# An antibody Fv against a helical face of an SIS domain protein

The target was an SIS domain-containing protein from Pseudomonadota: MSNFDIVSKLFHEHIEYLSLSADAIADVCDTAAAHLANAIVSEKKIFSIGVGLDASTALSFCQLIRDGVWLERPSLPIIELTATRSEPSEAGVQWVSRELNSLGQPGDVAVIWGSQLTPDQVNTLSSAAEQRNMQVFWVGTQGPTMSLSFTESDAQLRYSLSNITALTLARVTETHLFVA

The starting Fv was: VH: QVQLTESGPGLVAPSQSLSITCTVSGFSLSSNVVHWVRQPPGKGLEWLVVIWGRGRTEYNSALKSRLSISKDNSKSQVFLKMNSLQTDDTAMYYCARRSLEWYWGQGTTLTVSS VL: DIELTQSPATLSVTPGDSVSLSCRASQSIDVVLHWYQQKSHESPRLLIKYLNDLLSGIPSRFSGSGSGTDFTLSINSVETEDFGMYFCQQVFTPKTTFGGGTKLEIK

A model of the two together, with the target as the first chain:
């Protein structure tokens, strides 16, 4: 198999799965954006959470919400909670859990970029947010609350789709807040 | 777990219409893609139609004038209708959920005969 | 619509033989070709996706090759459970299409 065939297969796999996932992405993004917008209007904060590879997605989403790329508008209340490595470490997940317990308040919303999380790690983060009466949206994994899991793709494809979702969600959230 | 089950009339006279229902579980029709495919006895697979989560459709060009697809997201059902049946429409009819892989139902047999 | 032509229509072989099944597309579909096996009275079973990616549980004696318009499914040392129908499918466009099939039968 040539290097060109490898590129072609990856591109076609992404194109096809994005096309097949578009309706699911739209549904979750519309619902999540409404909740994010409501949290901001109610003077609550947003957490963007990612460990391992998902740390980059979490940082990018945080940047897009805080500063925007499409509209000149005020900075918005979002905090990134990240621990970087090629895969989530138990120490990183425990650190994020402690930060949620310290900073989370009722009505705050967490977006968890979880393409690299194990089920035990999902449970750890979910329990921490629940103890603080936070709402949680899951991307790249299936959590106990609203999730965009991409269940039939491998972890690398889930990571790629999560990055596109982050851009889309940030844009839709900005639209909810600033475009009448 | 993903499951698709076809049900239809079994035997239909020529010139009549086919109506087949695909009932699904394990996924939402509002965010997933479903196809219909048929297979005449001893022959290959013939793709018929696709319906997207938001209701967009694409039809096999040769059969488009005789086919329609619809769905009811709340009942988890997809409906296939084909008009002006002829004996060469005799086939096994499958519904399938499309992701990166295809998840097929068991199929239902339609016989078009006098 | 993209037409897929499979040849031969029937291939009679003895277990232990190695075989090649051909699929030709009416226009380039790059590497976006799947291969299915179908045994009597069963739903089609996906063997290979995207030219040459074997699904989990598919024996390594199956392989796919080609690109563009000409594709081949190879079975190295056919076993008795391999007899049945084989179909190619393109998913390059939303209007997916299938080949007419090749019947692999015991001689």
């Amino acid at each position: 198999m040539s290097n060109f065939d490898i590129v072609s297969k990856l591109f076609h796999e992404h194109i096809e799965y994005l096309s097949l996932s578009a309706d699911a992405i739209a549904d979750v993004c519309d619902t999540a954006a409404a909740h994010l917008a409501n949290a901001i209007v109610s003077e609550k904060k947003i957490f963007s959470i990612g460990v391992g590879l998902d740390a980059s997605t979490a940082l990018s989403f945080c940047q897009l919400i805080r500063d925007g790329v499409w509209l000149e508008r005020p900075s918005l209340p979002i905090i990134e909670l990240t621990a970087t490595r090629s895969e989530p470490s138990e120490a990183g997940v425990q650190w994020v859990s402690r930060e949620l317990n310290s900073l989370g308040q009722p009505g705050d919303v967490a977006v968890i970029w979880g393409s690299q999380l194990t089920p035990d790690q999902v449970n750890t983060l979910s329990s921490a947010a629940e103890q603080r009466n936070m709402q949680v949206f899951w991307v790249g994994t299936q959590g106990p609350t609203m999730s965009l899991s991409f269940t039939e793709s491998d972890a690398q494809l889930r990571y790629s789709l999560s990055n596109i979702t982050a851009l889309t969600l940030a844009r839709v959230t900005e639209t909810h807040l600033f475009v009448a | 777990q993903v499951q698709l089950t076809e049900s239809g009339p079994g035997l239909v006279a020529p010139s009549q219409s086919l109506s087949i229902t695909c009932t699904v579980s394990g996924f939402s029709l509002s965010s997933n893609v479903v196809h219909w495919v048929r297979q005449p006895p001893g022959k290959g697979l013939e793709w018929l139609v696709v319906i997207w989560g938001r209701g967009r459709t694409e039809y096999n060009s040769a059969l488009k004038s005789r086919l329609s697809i619809s769905k009811d997201n709340s009942k988890s059902q997809v409906f296939l209708k084909m008009n002006s049946l002829q004996t060469d429409d005799t086939a096994m009819y499958y519904c399938a959920r499309r992701s990166l892989e295809w998840y097929w139902g068991q199929g239902t047999t339609l016989t078009v005969s006098s | 619509d993209i037409e897929l032509t499979q040849s031969p229509a029937t291939l009679s072989v003895t277990p232990g033989d190695s075989v090649s099944l051909s699929c030709r597309a009416s226009q380039s579909i790059d590497v976006v070709l799947h291969w299915y096996q179908q045994k009597s009275h069963e739903s089609p079973r996906l063997l290979i996706k995207y030219l040459n990616d074997l699904l989990s549980g598919i024996p390594s004696r199956f392989s796919g090759s080609g690109s563009g318009t000409d594709f081949t499914l190879s079975i190295n040392s056919v076993e008795t459970e391999d007899f049945g129908m084989y179909f190619c499918q393109q998913v390059f466009t939303p209007k997916t299409t299938f080949g007419g099939g090749t019947k692999l039968e015991i001689k």

The site was mostly helical, running from D5 to V28, with E152 on a nearby loop. VL faced the stretch around K9 and H12, while VH covered L20, the acidic patch at D23 and D27, and E152. Numbering is sequential along each chain, and residues without a VH or VL label belong to the target. All structures and binding outcomes here were computed, not measured.

## H12 and the acidic patch

Swapping in VL F92->M left predicted binding about where it started. Methionine lay against H12 as phenylalanine had, and VL Y50 also picked up that histidine. An aromatic ring seemed dispensable here, but the starting Fv remained the working design.

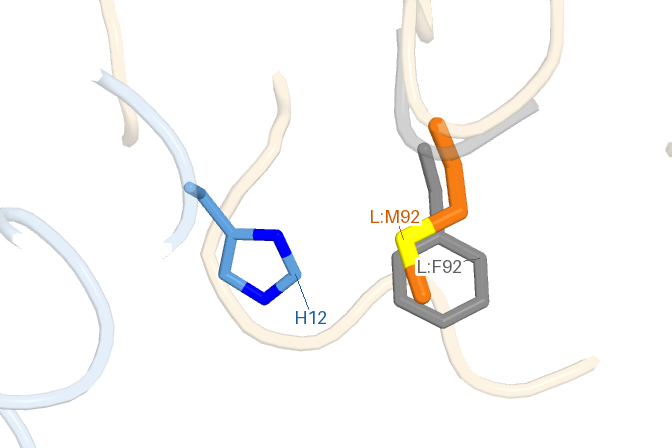
VL F92->M beside H12, with the old side chain gray, the new one orange and target residues blue. Throughout, dashed lines are the polar contacts of just the one model drawn; only those that persist from model to model count as bonds in the text.

Together, VH S30->N and VH R54->Y lowered predicted affinity sharply. The serine had only grazed D23 and D27, whereas the arginine had held D23 through a salt bridge and a backbone hydrogen bond. Losing that positive charge was a plausible cause, but the design could not be placed reliably and the effects could not be separated. Both swaps were dropped.

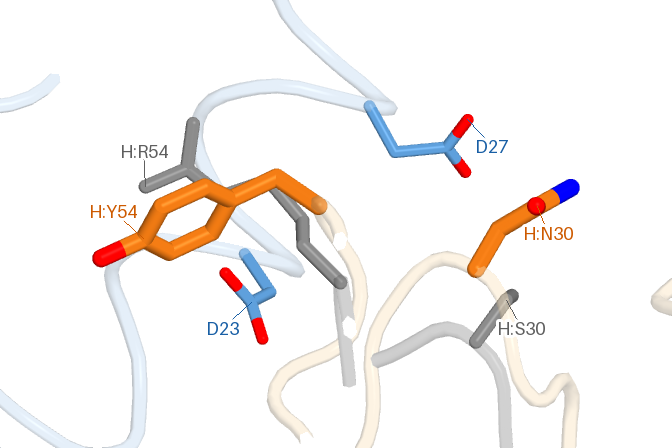
VH R54->Y and VH S30->N near D23 and D27.

For VH S31->H, the predicted change in binding was an increase. Histidine kept the serine's contact with A24 and added a hydrogen bond to D27, probably because its longer side chain could carry a donor out to the carboxylate. This became the working design.

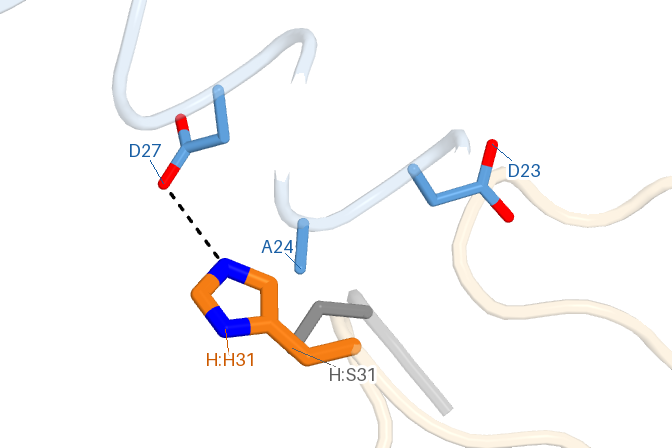
VH S31->H with D23, A24 and D27.

## The start of the helix and the E152 loop

If tested, VL N52->P would be expected to fall behind the working design. Proline still touched M1 but, having no donor, gave up the asparagine's hydrogen bond to K9; it may also have strained the loop. VL D30 lost its hydrogen bond to H12, and new contacts from VL D30 to S8 and VL S67 to D5 evidently did not compensate. The asparagine stayed.

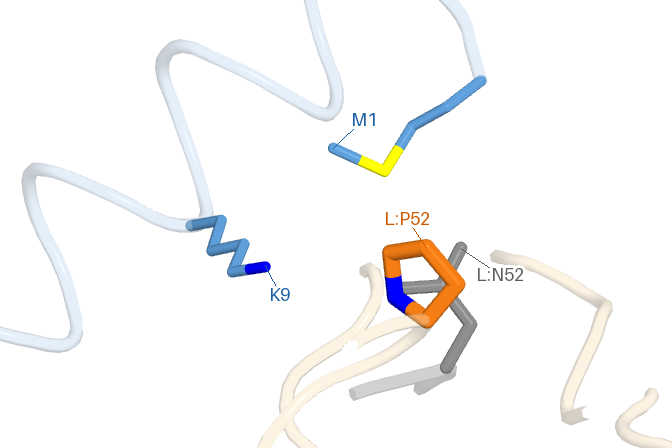
VL N52->P near M1 and K9.

With VH S99->F, the Fv ended up a weaker predicted binder. The ring settled against Y17, L20 and E152, and VH R54 gained a salt bridge to D27, but the serine's hydrogen bond to E152 was gone. A large nonpolar group probably made a poor neighbour for that carboxylate, and the swap was discarded.

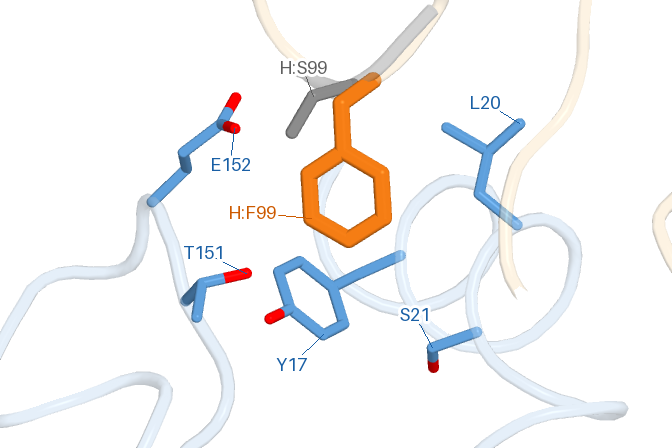
VH S99->F among Y17, L20 and E152.

VL V31->H cut predicted affinity severely and was not kept. Valine had nestled against D5, S8 and K9, and with histidine there was no trustworthy placement of the Fv. A bigger, more polar ring may simply not have fitted so close to the helix.

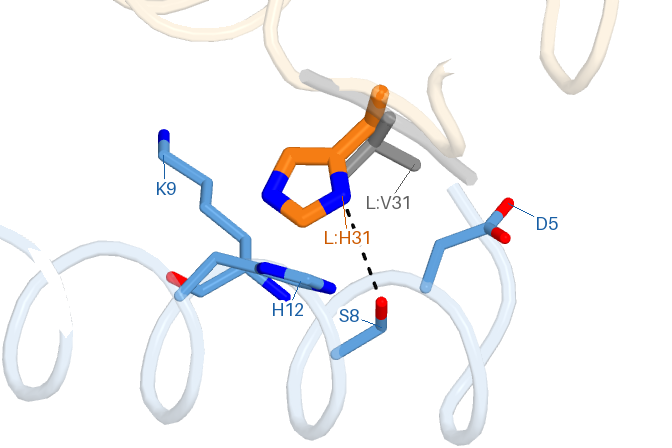
VL V31->H with D5, S8, K9 and H12.

## The CDR-H2 turn and the light-chain loops

The computed effect of VH G53->A with VL L51->G was a decrease in binding. Alanine rested against D23 without the glycine's backbone hydrogen bond, and VL D30 lost its bond to S8 while gaining contact with H12. Neither residue at VL 51 touched the target consistently. The added methyl may have disturbed the CDR-H2 turn, though the new glycine could equally have loosened CDR-L2. Neither was retained.

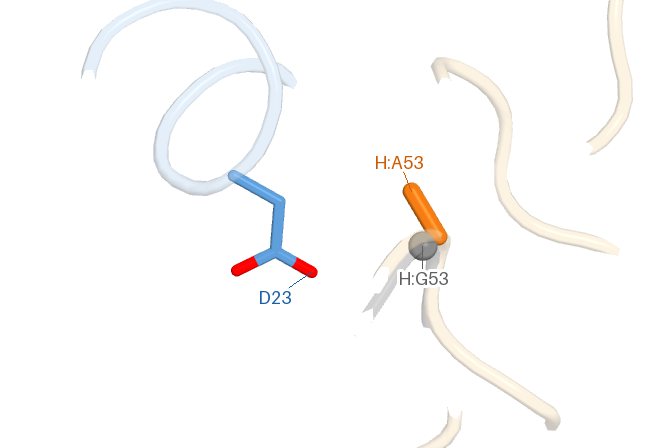
VH G53->A beside D23.

Put to the test, VL V32->Y should trail the working design by a wide margin. Valine had sat against H12, and the tyrosine design yielded no dependable pose. I suspect there was too little room for the ring, so valine stayed.

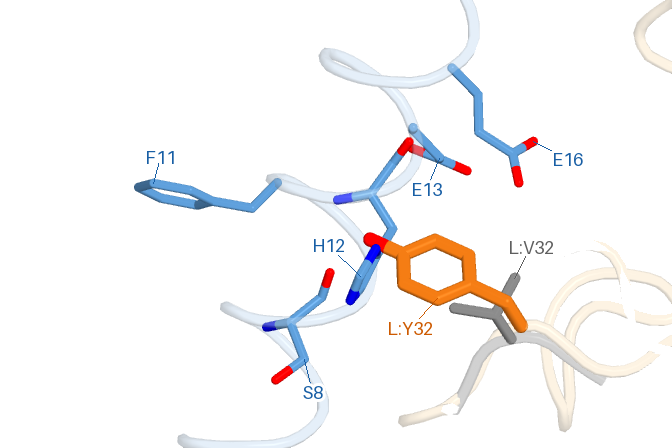
VL V32->Y, laid onto the earlier design's pose, near S8, H12 and E16.

Swapping in VH S99->T and VL L51->F gave a stronger predicted binder. Threonine leaned on E152 in place of the serine's hydrogen bond, while phenylalanine reached D5 and K9, where leucine had made no lasting contact. Covering the lysine's aliphatic stem with a ring could explain the gain, but neither swap was tried alone. Both entered the working design.

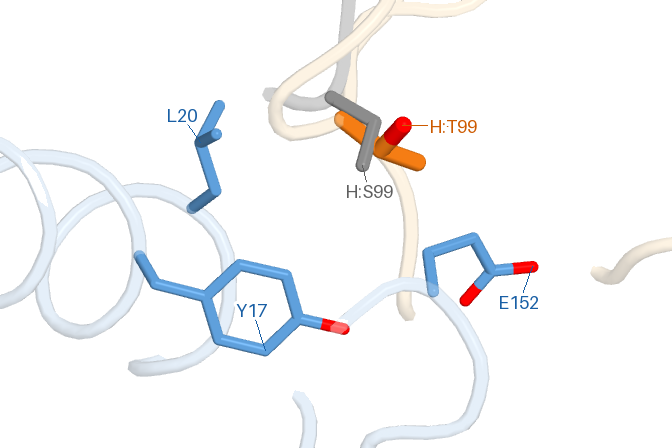
VH S99->T with Y17, L20 and E152.

VH W52->Y left modelled affinity essentially unchanged. Both rings only brushed S19 and D23, so the exchange probably had little to disturb. VH T99 gained a hydrogen bond to E152 without evident benefit, and tryptophan was kept.

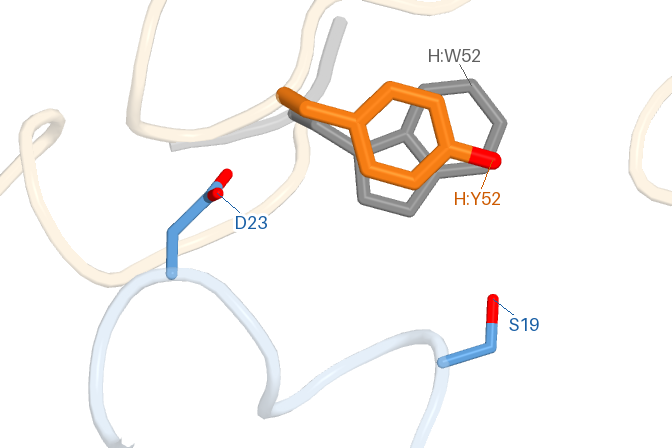
VH W52->Y near S19 and D23.

## CDR-L1 and the D23–D27 edge

The prediction for VL V31->S was a large loss of binding. Valine had fitted against S8 and K9, whereas serine merely skimmed them and D5; a salt bridge from VH R54 to D27 did not rescue it. Taken with the histidine result, this suggested a need for compact, nonpolar bulk, and valine remained.

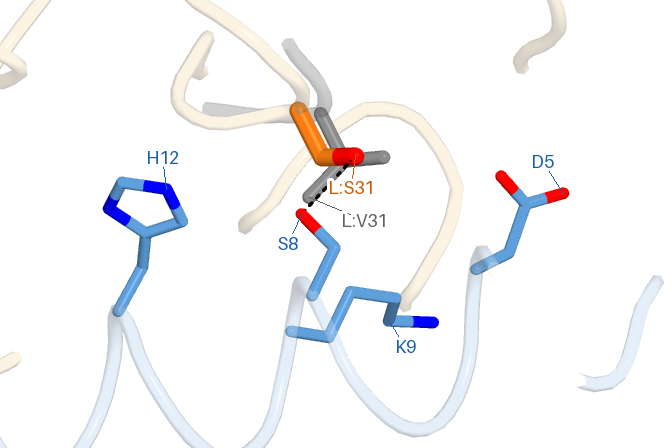
VL V31->S with D5, S8, K9 and H12.

A design carrying VH S30->Q and VL D30->L would be expected to finish far behind the working design. Glutamine hydrogen-bonded to D27, where serine had hardly reached D23, but leucine only lay against H12, forfeiting the aspartate's hydrogen bonds to S8 and H12. VH L100 also left E13, although VH R54 gained D27 and VH Y103 gained contact with E152. The lost aspartate looked the likelier cause, but it was not isolated, and both swaps were rejected.

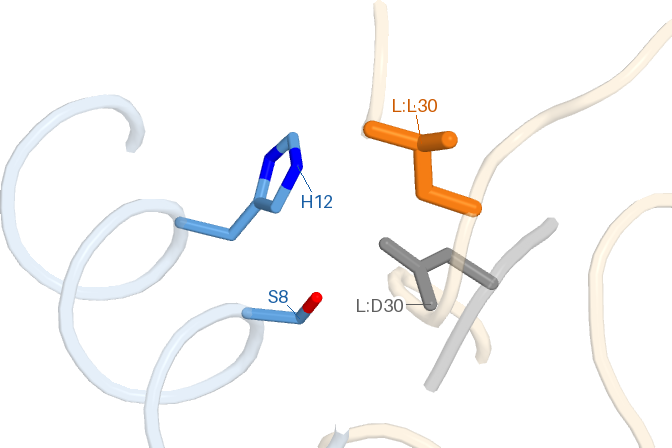
VL D30->L beside S8 and H12.

With VH G53->D and VH R54->K swapped in, the Fv came out a weaker predicted binder. The new aspartate put negative charge next to D23, and the backbone hydrogen bonds from both positions disappeared. Lysine still touched D23 and paired with D27, while VH R56 bridged to D23. However, VH H31 lost A24 and D27, and VL D30 lost its bond to S8. Repulsion may have shifted the Fv; the pair was set aside.

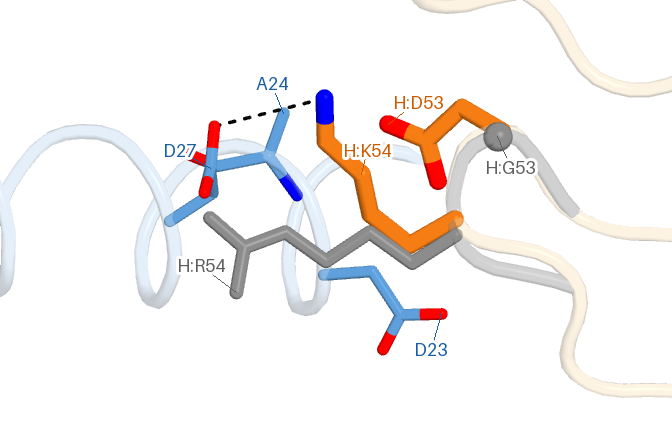
VH R54->K and VH G53->D near D23, A24 and D27, with the old binder laid onto the new pose.

## The middle of the helix

VH R98->Q raised predicted affinity. Glutamine replaced the arginine's salt bridge to E16 with a hydrogen bond and kept the contact with L20, while VL Y50 gained H12. The contacts did not fully explain this, though a shorter, neutral side chain may have been easier to bury. The swap joined the working design.

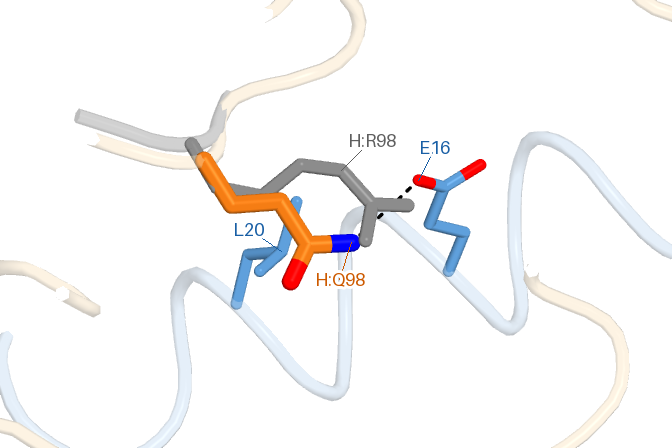
VH R98->Q with E16 and L20.

For VH V33->F, the computed change in binding was downward. Phenylalanine extended the valine's contact with L20 to S19, but VH Q98 lost its hydrogen bond to E16. The ring probably crowded that neighbour, and valine was retained.

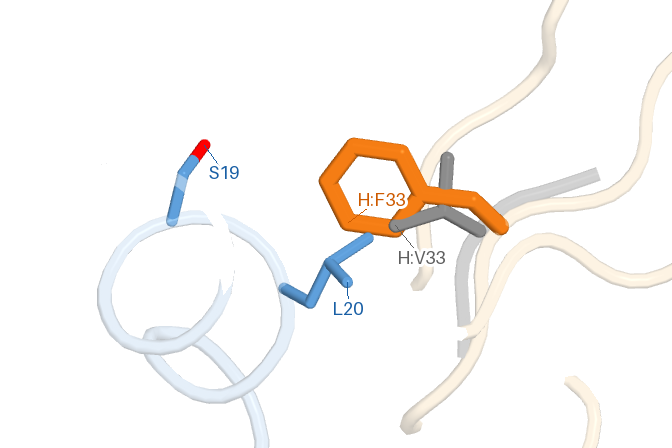
VH V33->F beside S19 and L20.

## What the target asks of a binder

The best design carried VH S31->H, VH R98->Q, VH S99->T and VL L51->F. It was predicted to bind far better than the starting Fv, with moderate confidence in the modelled interface.

Its sequences were: VH: QVQLTESGPGLVAPSQSLSITCTVSGFSLSHNVVHWVRQPPGKGLEWLVVIWGRGRTEYNSALKSRLSISKDNSKSQVFLKMNSLQTDDTAMYYCARQTLEWYWGQGTTLTVSS VL: DIELTQSPATLSVTPGDSVSLSCRASQSIDVVLHWYQQKSHESPRLLIKYFNDLLSGIPSRFSGSGSGTDFTLSINSVETEDFGMYFCQQVFTPKTTFGGGTKLEIK

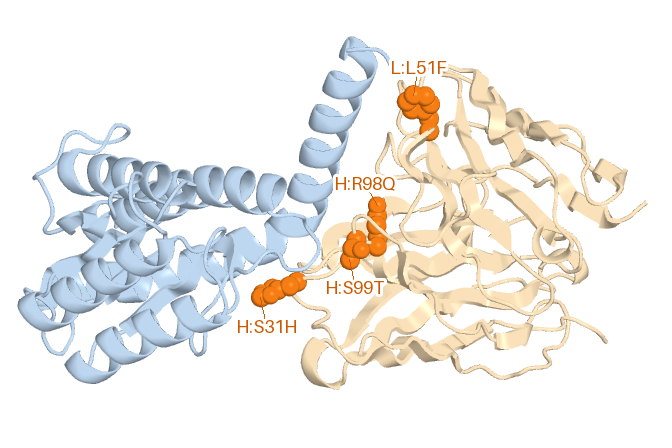
The whole final complex, with the target pale blue, the binder pale orange and side chains that differ from the start as orange spheres.

At the start of the helix, the predictions favored compact valines at VL 31 and VL 32, and hydrogen bonding to K9 from VL N52, beside the salt bridge from VL D53. VL D30 bonded to S8 and H12, and VL F51 covered D5 and K9, though both were judged only in paired swaps. VL 92 accepted either phenylalanine or methionine.

Further along, they favored a neutral donor for E16 at VH 98, a small hydrophobe against L20 at VH 33, and a small hydroxyl-bearing residue at VH 99, with VH R97 supplying the charge for E152. The acidic patch suited histidine at VH 31 for D27, and the backbone bonds of VH G53 and VH R54 to D23.

The changes to avoid, by these predictions, were large rings in the close-fitting positions, serine at VL 31, proline at VL 52 and, probably, negative charge beside D23. Extra contact tended not to pay when it cost an existing hydrogen bond.